Student: The site on this acyl-CoA thioester hydrolase from Burkholderiales mixes greasy and charged side chains along exposed strands. How does a minibinder cover the greasy ones while satisfying the polar groups?

The target is MSSAPSDSKRSTPWLKTDFEFFESVTLRWADNDSYGHINNAHYYSFFDTAVDAFLLDRDYRKYLSGDRQTLVVASECRYFTQVSAPGWIRVGVRIGKIGRSSVTYDVAVFTDESDLAAAQGLFVHVCVNRETQRPVEVPADFRLAAKLT

The starting binder is MTITITPYTDDDGNTVVRIEFTNDAGPSMVVLFEADPDGEGVRYRRGGAPFEFDDIDDFSDDDIVLLTPDEEAALDDAQPEALQLLLDLVNS

Structure prediction before any mutation:
């Protein structure tokens, strides 16, 4: 409703060094919008892919499968500088917050031209029971693993 | 099912284009493309309606929207048009 009506909240760009994991993404000419910038709808797909790659790299997916799964329920992205194809970007991923049933990933887009994020945001998974599709607690195994690494 | 693309200006003066995926059987999925009046960029937000994106710390059953593969595809297909509409409005 009023996401920023009373207080103007502003995020500053994260630094490349705030992240340890990056997924490389090749930008194609077709990814640009009519103004020559990466279409914002594609960033959602970049983040989704990068979070999956992060979970694979850390071997965390084993804790989030079986009789449960994760669903993407929310995503937010703020853009600081223009990114254009052709070229490549790196999508930084880290765990930002673990709630009762949710895991929020911090996601950020970097180019070779700056250590500051060109775009950044949040990508939210909810853990659900696979059969009922109702929320369940984030597994304790996942929480422990995320703290140790 | 119905996809509605609605431009508006919110109470803070932001230009918004809202995509709402609505059916009679359940909660809606909402995608917002927002540009503030200062032109500092575009925010993309996605979640179940009436989900408030600013408080995404925990979720209940009411926050989860289950879309079929066809519904997911239709939502994905609508996003480039909605974003272009936003950009056209802020540059007019």
């Amino acid at each position: 409703m009023s996401s920023a009506p009373s207080d103007s909240k502003r995020s500053t760009p994260w630094l490349k060094t705030d992240f340890e994991f990056f997924e490389s993404v090749t930008l194609r000419w077709a990814d640009n919008d009519s103004y020559g910038h990466i279409n914002n709808a594609h960033y959602y797909s970049f983040f989704d892919t990068a979070v999956d790659a992060f979970l694979l790299d850390r071997d965390y997916r084993k804790y989030l499968s079986g009789d449960r799964q994760t669903l993407v329920v929310a995503s937010e992205c703020r853009y600081f500088t223009q990114v254009s194809a052709p070229g490549w970007i790196r999508v930084g991923v880290r765990i930002g917050k673990i709630g009762r049933s949710s895991v929020t990933y911090d996601v950020a887009v970097f180019t070779d031209e700056s250590d500051l994020a060109a775009a950044q945001g949040l990508f939210v998974h909810v853990c659900v029971n696979r059969e009922t599709q109702r929320p369940v607690e984030v597994p304790a195994d996942f929480r422990l693993a995320a703290k140790l690494t | 099912m119905t996809i509605t693309i609605t431009p508006y200006t919110d109470d803070d003066g932001n230009t918004v284009v809202r995509i709402e995926f609505t059916n009679d059987a359940g909660p809606s999925m909402v995608v917002l493309f927002e540009a503030d009046p200062d032109g500092e960029g575009v925010r993309y937000r996605r979640g179940g309606a009436p989900f408030e994106f600013d408080d995404i710390d925990d979720f209940s059953d009411d926050d989860i929207v289950l879309l079929t593969p066809d519904e997911e595809a239709a939502l994905d297909d609508a996003q480039p048009e909605a974003l272009q509409l936003l950009l056209d409005l802020v540059n007019s």

Tutor: The starting design lays its fourth strand near target S75, E76 and Y79. A following loop meets target valines and basic residues, and its helix touches target N40. All structures and binding effects here are computed, not measured.

Student: What does F33Y/Q79D/L83Y do?

Tutor: It is predicted to bind far worse. Binder L83 originally rests against target N40, Q79 grazes target A41, and F33 has no steady partner. The candidate cannot be placed reliably, so no single mutation takes the blame.

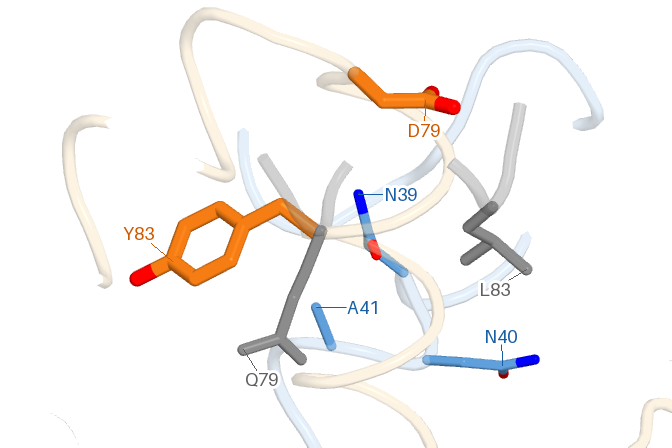
L83Y and Q79D overlaid on the earlier pose, with old side chains gray, new ones orange, and target N39, N40 and A41 blue. In every panel, a dashed line is a polar contact in that particular model; the text follows the consensus of the predictions, so the two can differ.

Student: And R43W/D58L/L87V?

Tutor: Predicted binding is about unchanged. Binder R43 and D58 give up salt bridges to target E76 and R100. In a shifted pose, W43 lies against target R10 and R78, V87 meets target Y35, and binder D61 takes over R100, which may compensate.

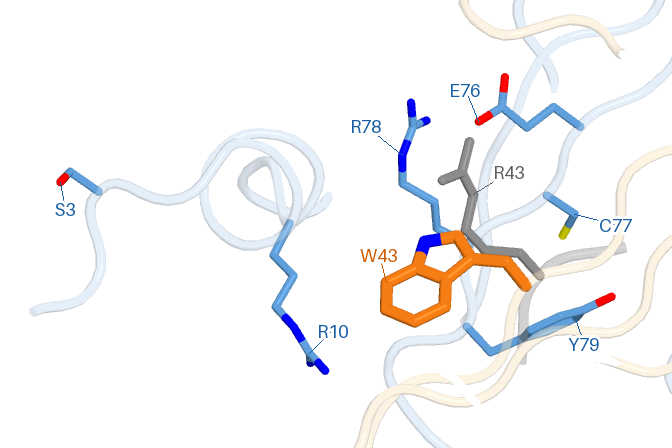
R43W with target R10, E76, R78 and Y79.

Student: How about Y44K/D61W/L83N?

Tutor: That comes out far behind in the prediction, with no dependable pose. It replaces the binder ring touching the target's own Y44 and S75, the acid paired with target R134, and the helix leucine. Any of these losses could matter.

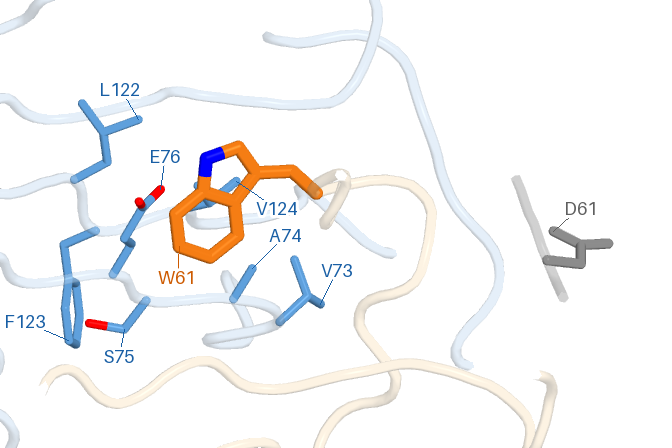
D61W overlaid on the earlier pose, with target V73, E76, L122 and V124.

Student: What happens with R46W/D58R/Q79H?

Tutor: Predicted binding is weaker, and the placement is uncertain. Binder R46 and Q79 only brush the target beforehand, whereas D58 pairs with target R100. Arginine there might repel R100, though that change is not isolated.

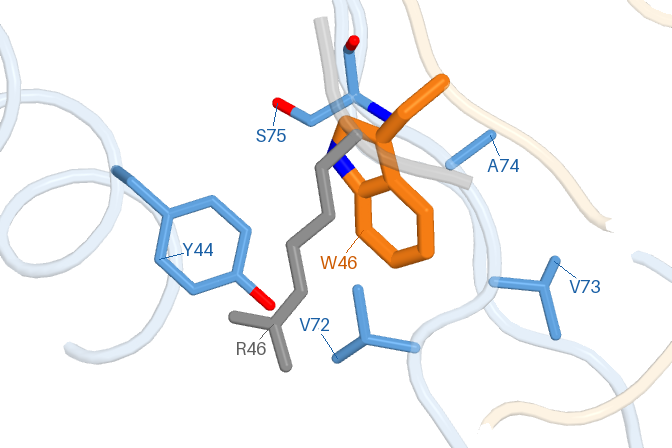
R46W with target Y44, V73 and S75.

Student: What about P80Y alone?

Tutor: It is predicted to be tolerated, without gain. The helix proline skims target N39, and the tyrosine finds no lasting partner as the pose shifts.

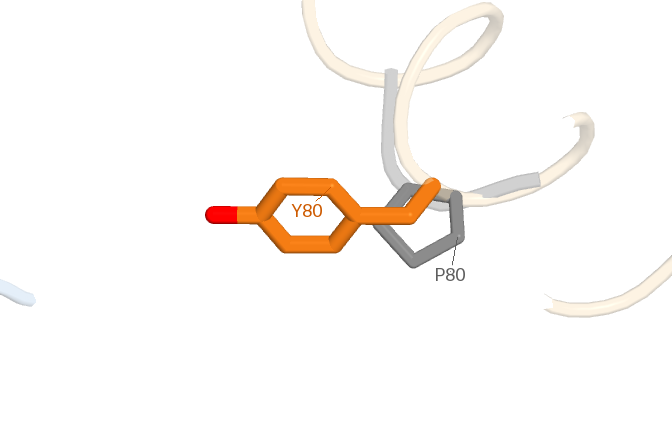
P80Y, with the old binder overlaid on the new pose.

Student: And D12W?

Tutor: The prediction is about level. This loop tryptophan reaches target A4 and P5, and binder V42 gains a backbone hydrogen bond to target Y79. Salt bridges to target K97 and R134 disappear, perhaps cancelling those gains.

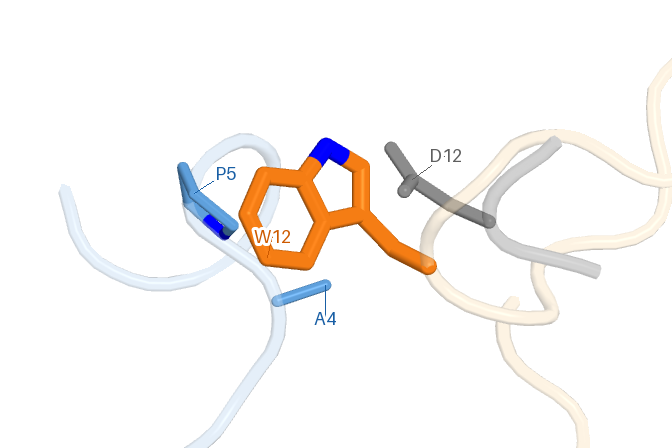
D12W with target A4 and P5.

Student: How does E40D/D61M/Q79A fare?

Tutor: It is predicted to bind about equally well. Binder D40 gains a salt bridge to target R10, while M61 leaves target R134 and P135 for L71. A79, like the glutamine, hardly reaches target A41. The R134 pairing seems dispensable.

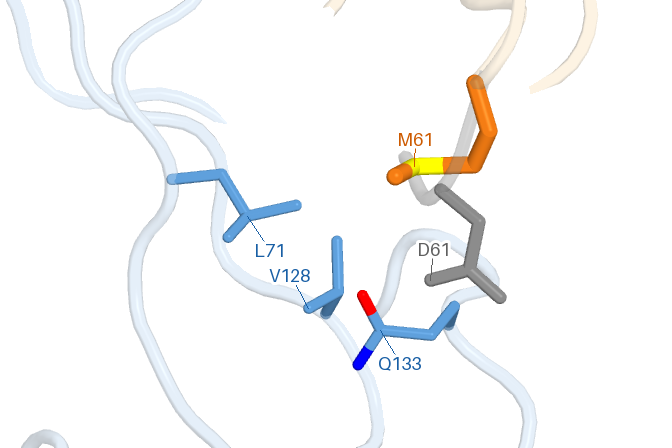
D61M, with the old binder overlaid on the new pose, near target L71, V128 and Q133.

Student: What of F59Q/L66Y/D88P?

Tutor: This is a poorer predicted binder, with no trustworthy pose. Binder F59 originally covers target V73, S102 and V126, and L66 touches target Q133. Glutamine may suit those valines badly, and proline at 88 could disturb the binder's helix.

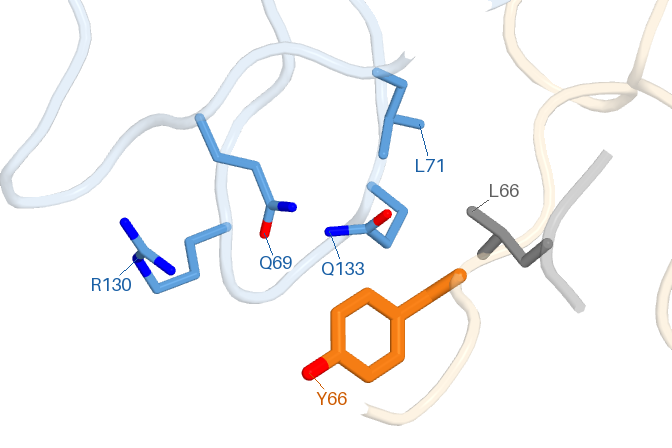
L66Y with target Q69, L71, R130 and Q133.

Student: And V42M/R45L/D57Y?

Tutor: Together they are predicted to be very damaging. In the start, binder V42 contacts target Y79, D57 pairs with target K97, and R45 has no steady contact. Without a reliable new pose, the cause stays open.

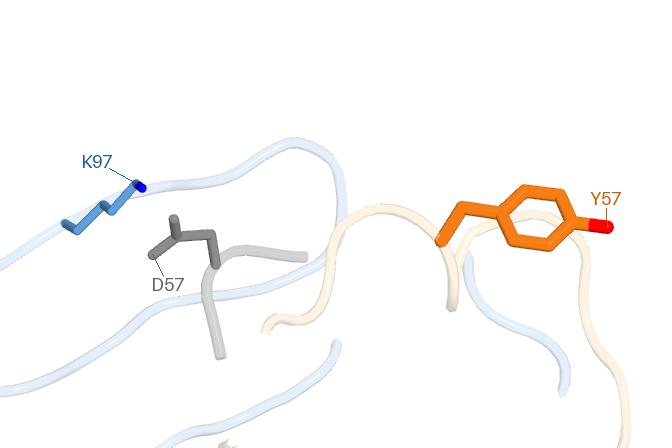
D57Y overlaid on the earlier pose, with target K97.

Student: What does V42I/Y44Q/L83F give?

Tutor: It is predicted to bind better, and replaces the start as the best design so far. The pose shifts, and binder I42 and Q44 form backbone hydrogen bonds with target Y79 and C77, as neighboring strands do in a sheet. Both also lie against Y79, while F83 keeps the contact with target N40. Strand pairing plausibly explains the gain, but the mutations arrive together.

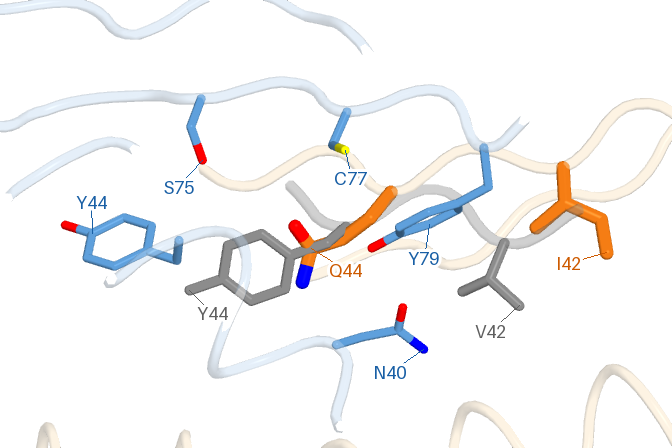
Y44Q and V42I with target Y44, S75, C77 and Y79.

Student: On that design, what about F59R/I64V/Q79F?

Tutor: It probably comes out behind in the prediction. Binder R59 loses the phenylalanine's hold on target V73 and V126, and the shorter V64 keeps V73 but loses V126 and P135. Binder F79 adds target N40 to the A41 contact, apparently too little to offset the uncovered nonpolar patch.

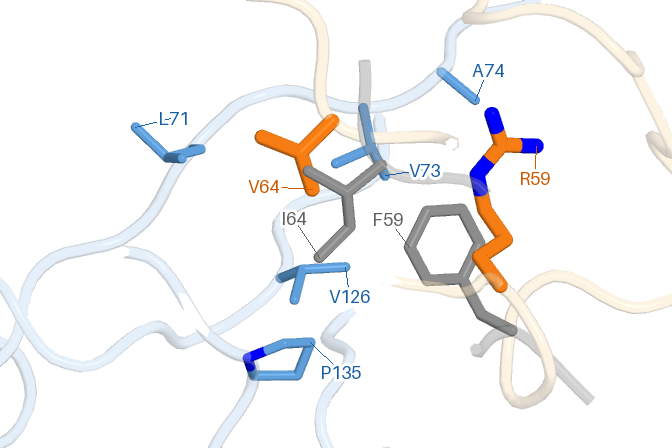
F59R and I64V with target V73, V126 and P135.

Student: And D57W/Q79W/F83S?

Tutor: Predicted binding is much weaker, with no settled pose. The binder loses its acid beside target K97 and its ring on target N40, and gains bulk near target A41. Crowding or lost packing could be responsible.

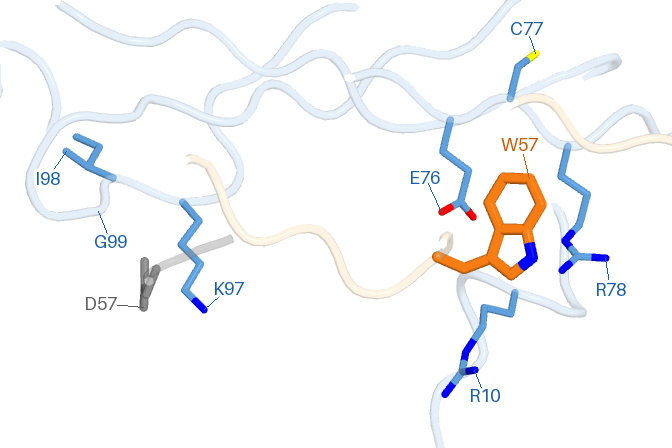
D57W overlaid on the earlier pose, with target E76, R78 and K97.

Student: How does G41I/I42V/D57A do?

Tutor: It comes out ahead in the prediction and is carried forward. Binder I41 leans on target Y79, where glycine offers no side chain, and V42 keeps the backbone bond while giving up its own packing there. A57 trades the salt bridge with target K97 for a backbone hydrogen bond, and binder D61 gains a hydrogen bond to target S101. The credit cannot be divided, but position 57 evidently needs no charge here.

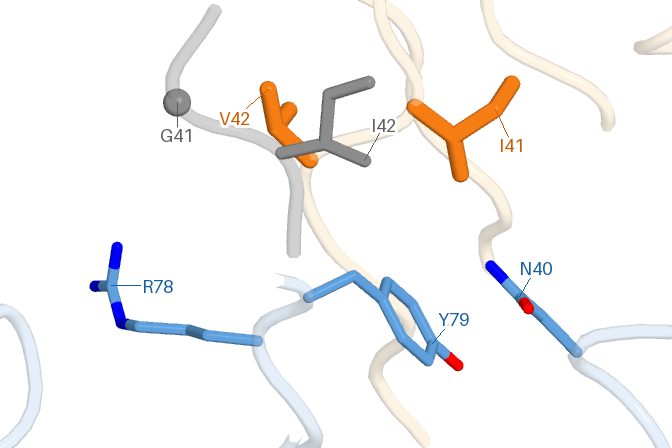
I42V and G41I with target N40, R78 and Y79.

Student: What about F33K/R45D/N91S?

Tutor: This candidate is a far poorer predicted binder and has no reliable placement. In the best design so far, binder F33 touches target A41, N91 touches target Y35, and R45 pairs with target E76. Aspartate might repel E76, and lysine may fit poorly where a ring sat.

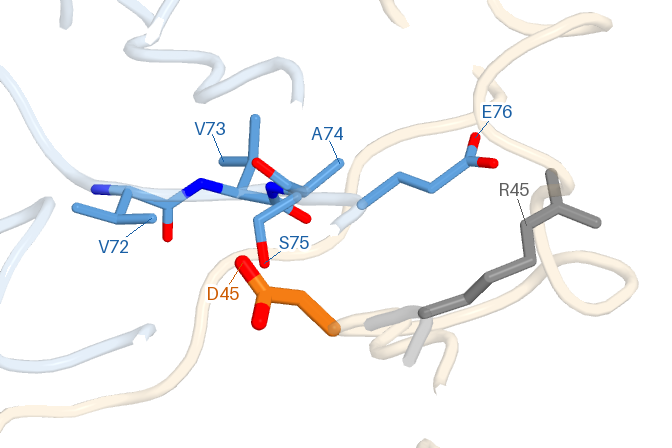
R45D overlaid on the earlier pose, with target A74, S75 and E76.

Student: And F53D alone?

Tutor: Predicted binding is stronger, so the mutation stays. Binder F53, in a loop, has no steady target partner, and aspartate merely grazes target S2, while some packing on target A41 and L71 is lost. The contacts don't explain this gain.

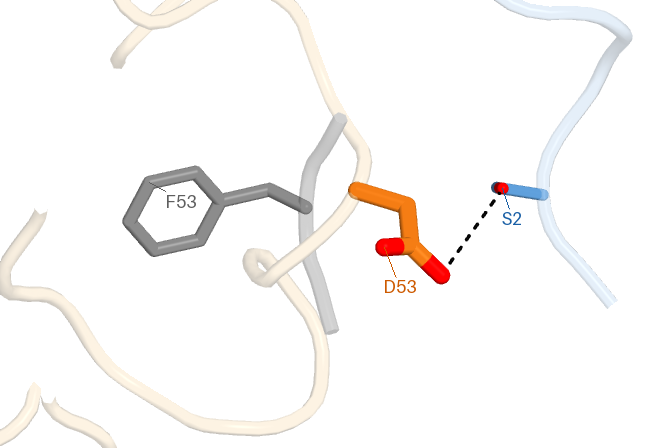
F53D with target S2.

Student: What does F83L do?

Tutor: It is predicted to be tolerated but no better, so F83 stays. The ring lies against target N39 and N40, whereas leucine makes no lasting contact. That packing seems to add little in this design.

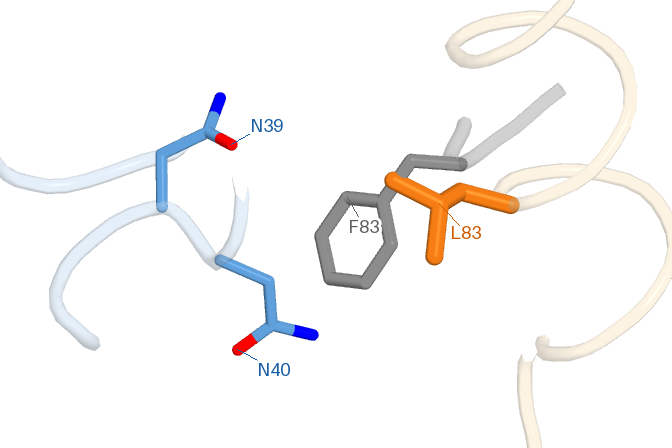
F83L with target N39 and N40.

Student: Which design is best overall?

Tutor: The one carrying G41I/Y44Q/F53D/D57A/L83F, which has a confidently modelled interface and is predicted to bind far better than the start.

Its sequence is MTITITPYTDDDGNTVVRIEFTNDAGPSMVVLFEADPDGEIVRQRRGGAPFEDDDIADFSDDDIVLLTPDEEAALDDAQPEAFQLLLDLVNS

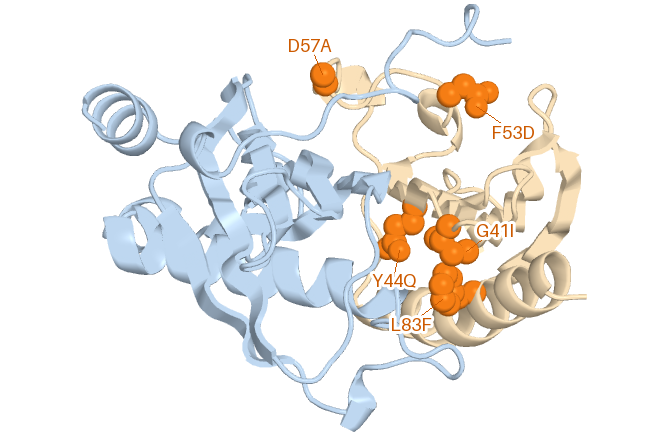
The whole final complex, with the target pale blue, the binder pale orange, and side chains that differ from the start as orange spheres.

Student: So what does this target want from a binder?

Tutor: The predictions favor a paired strand, with the backbones of binder V42, Q44 and R46 bonded to target Y79, C77 and S75. Binder I41 and Q44 flank this by covering Y79, and R43 supplies a positive partner for target E76.

They also favor nonpolar loop side chains, with binder I56, F59, I64 and L66 spread over target V73, L122, V124, V126 and P135. Beside that patch, a small binder A57 bonds through its backbone to target K97, and an acidic D61 meets target R100 and S101. Several individual salt bridges appear exchangeable.

The predictions disfavor candidates with polar replacements at binder 59, large aromatics at 57, loss of arginine at 45, or polar groups at 83, where leucine and phenylalanine both serve. Each of these warnings comes from combined mutations, so none is established alone.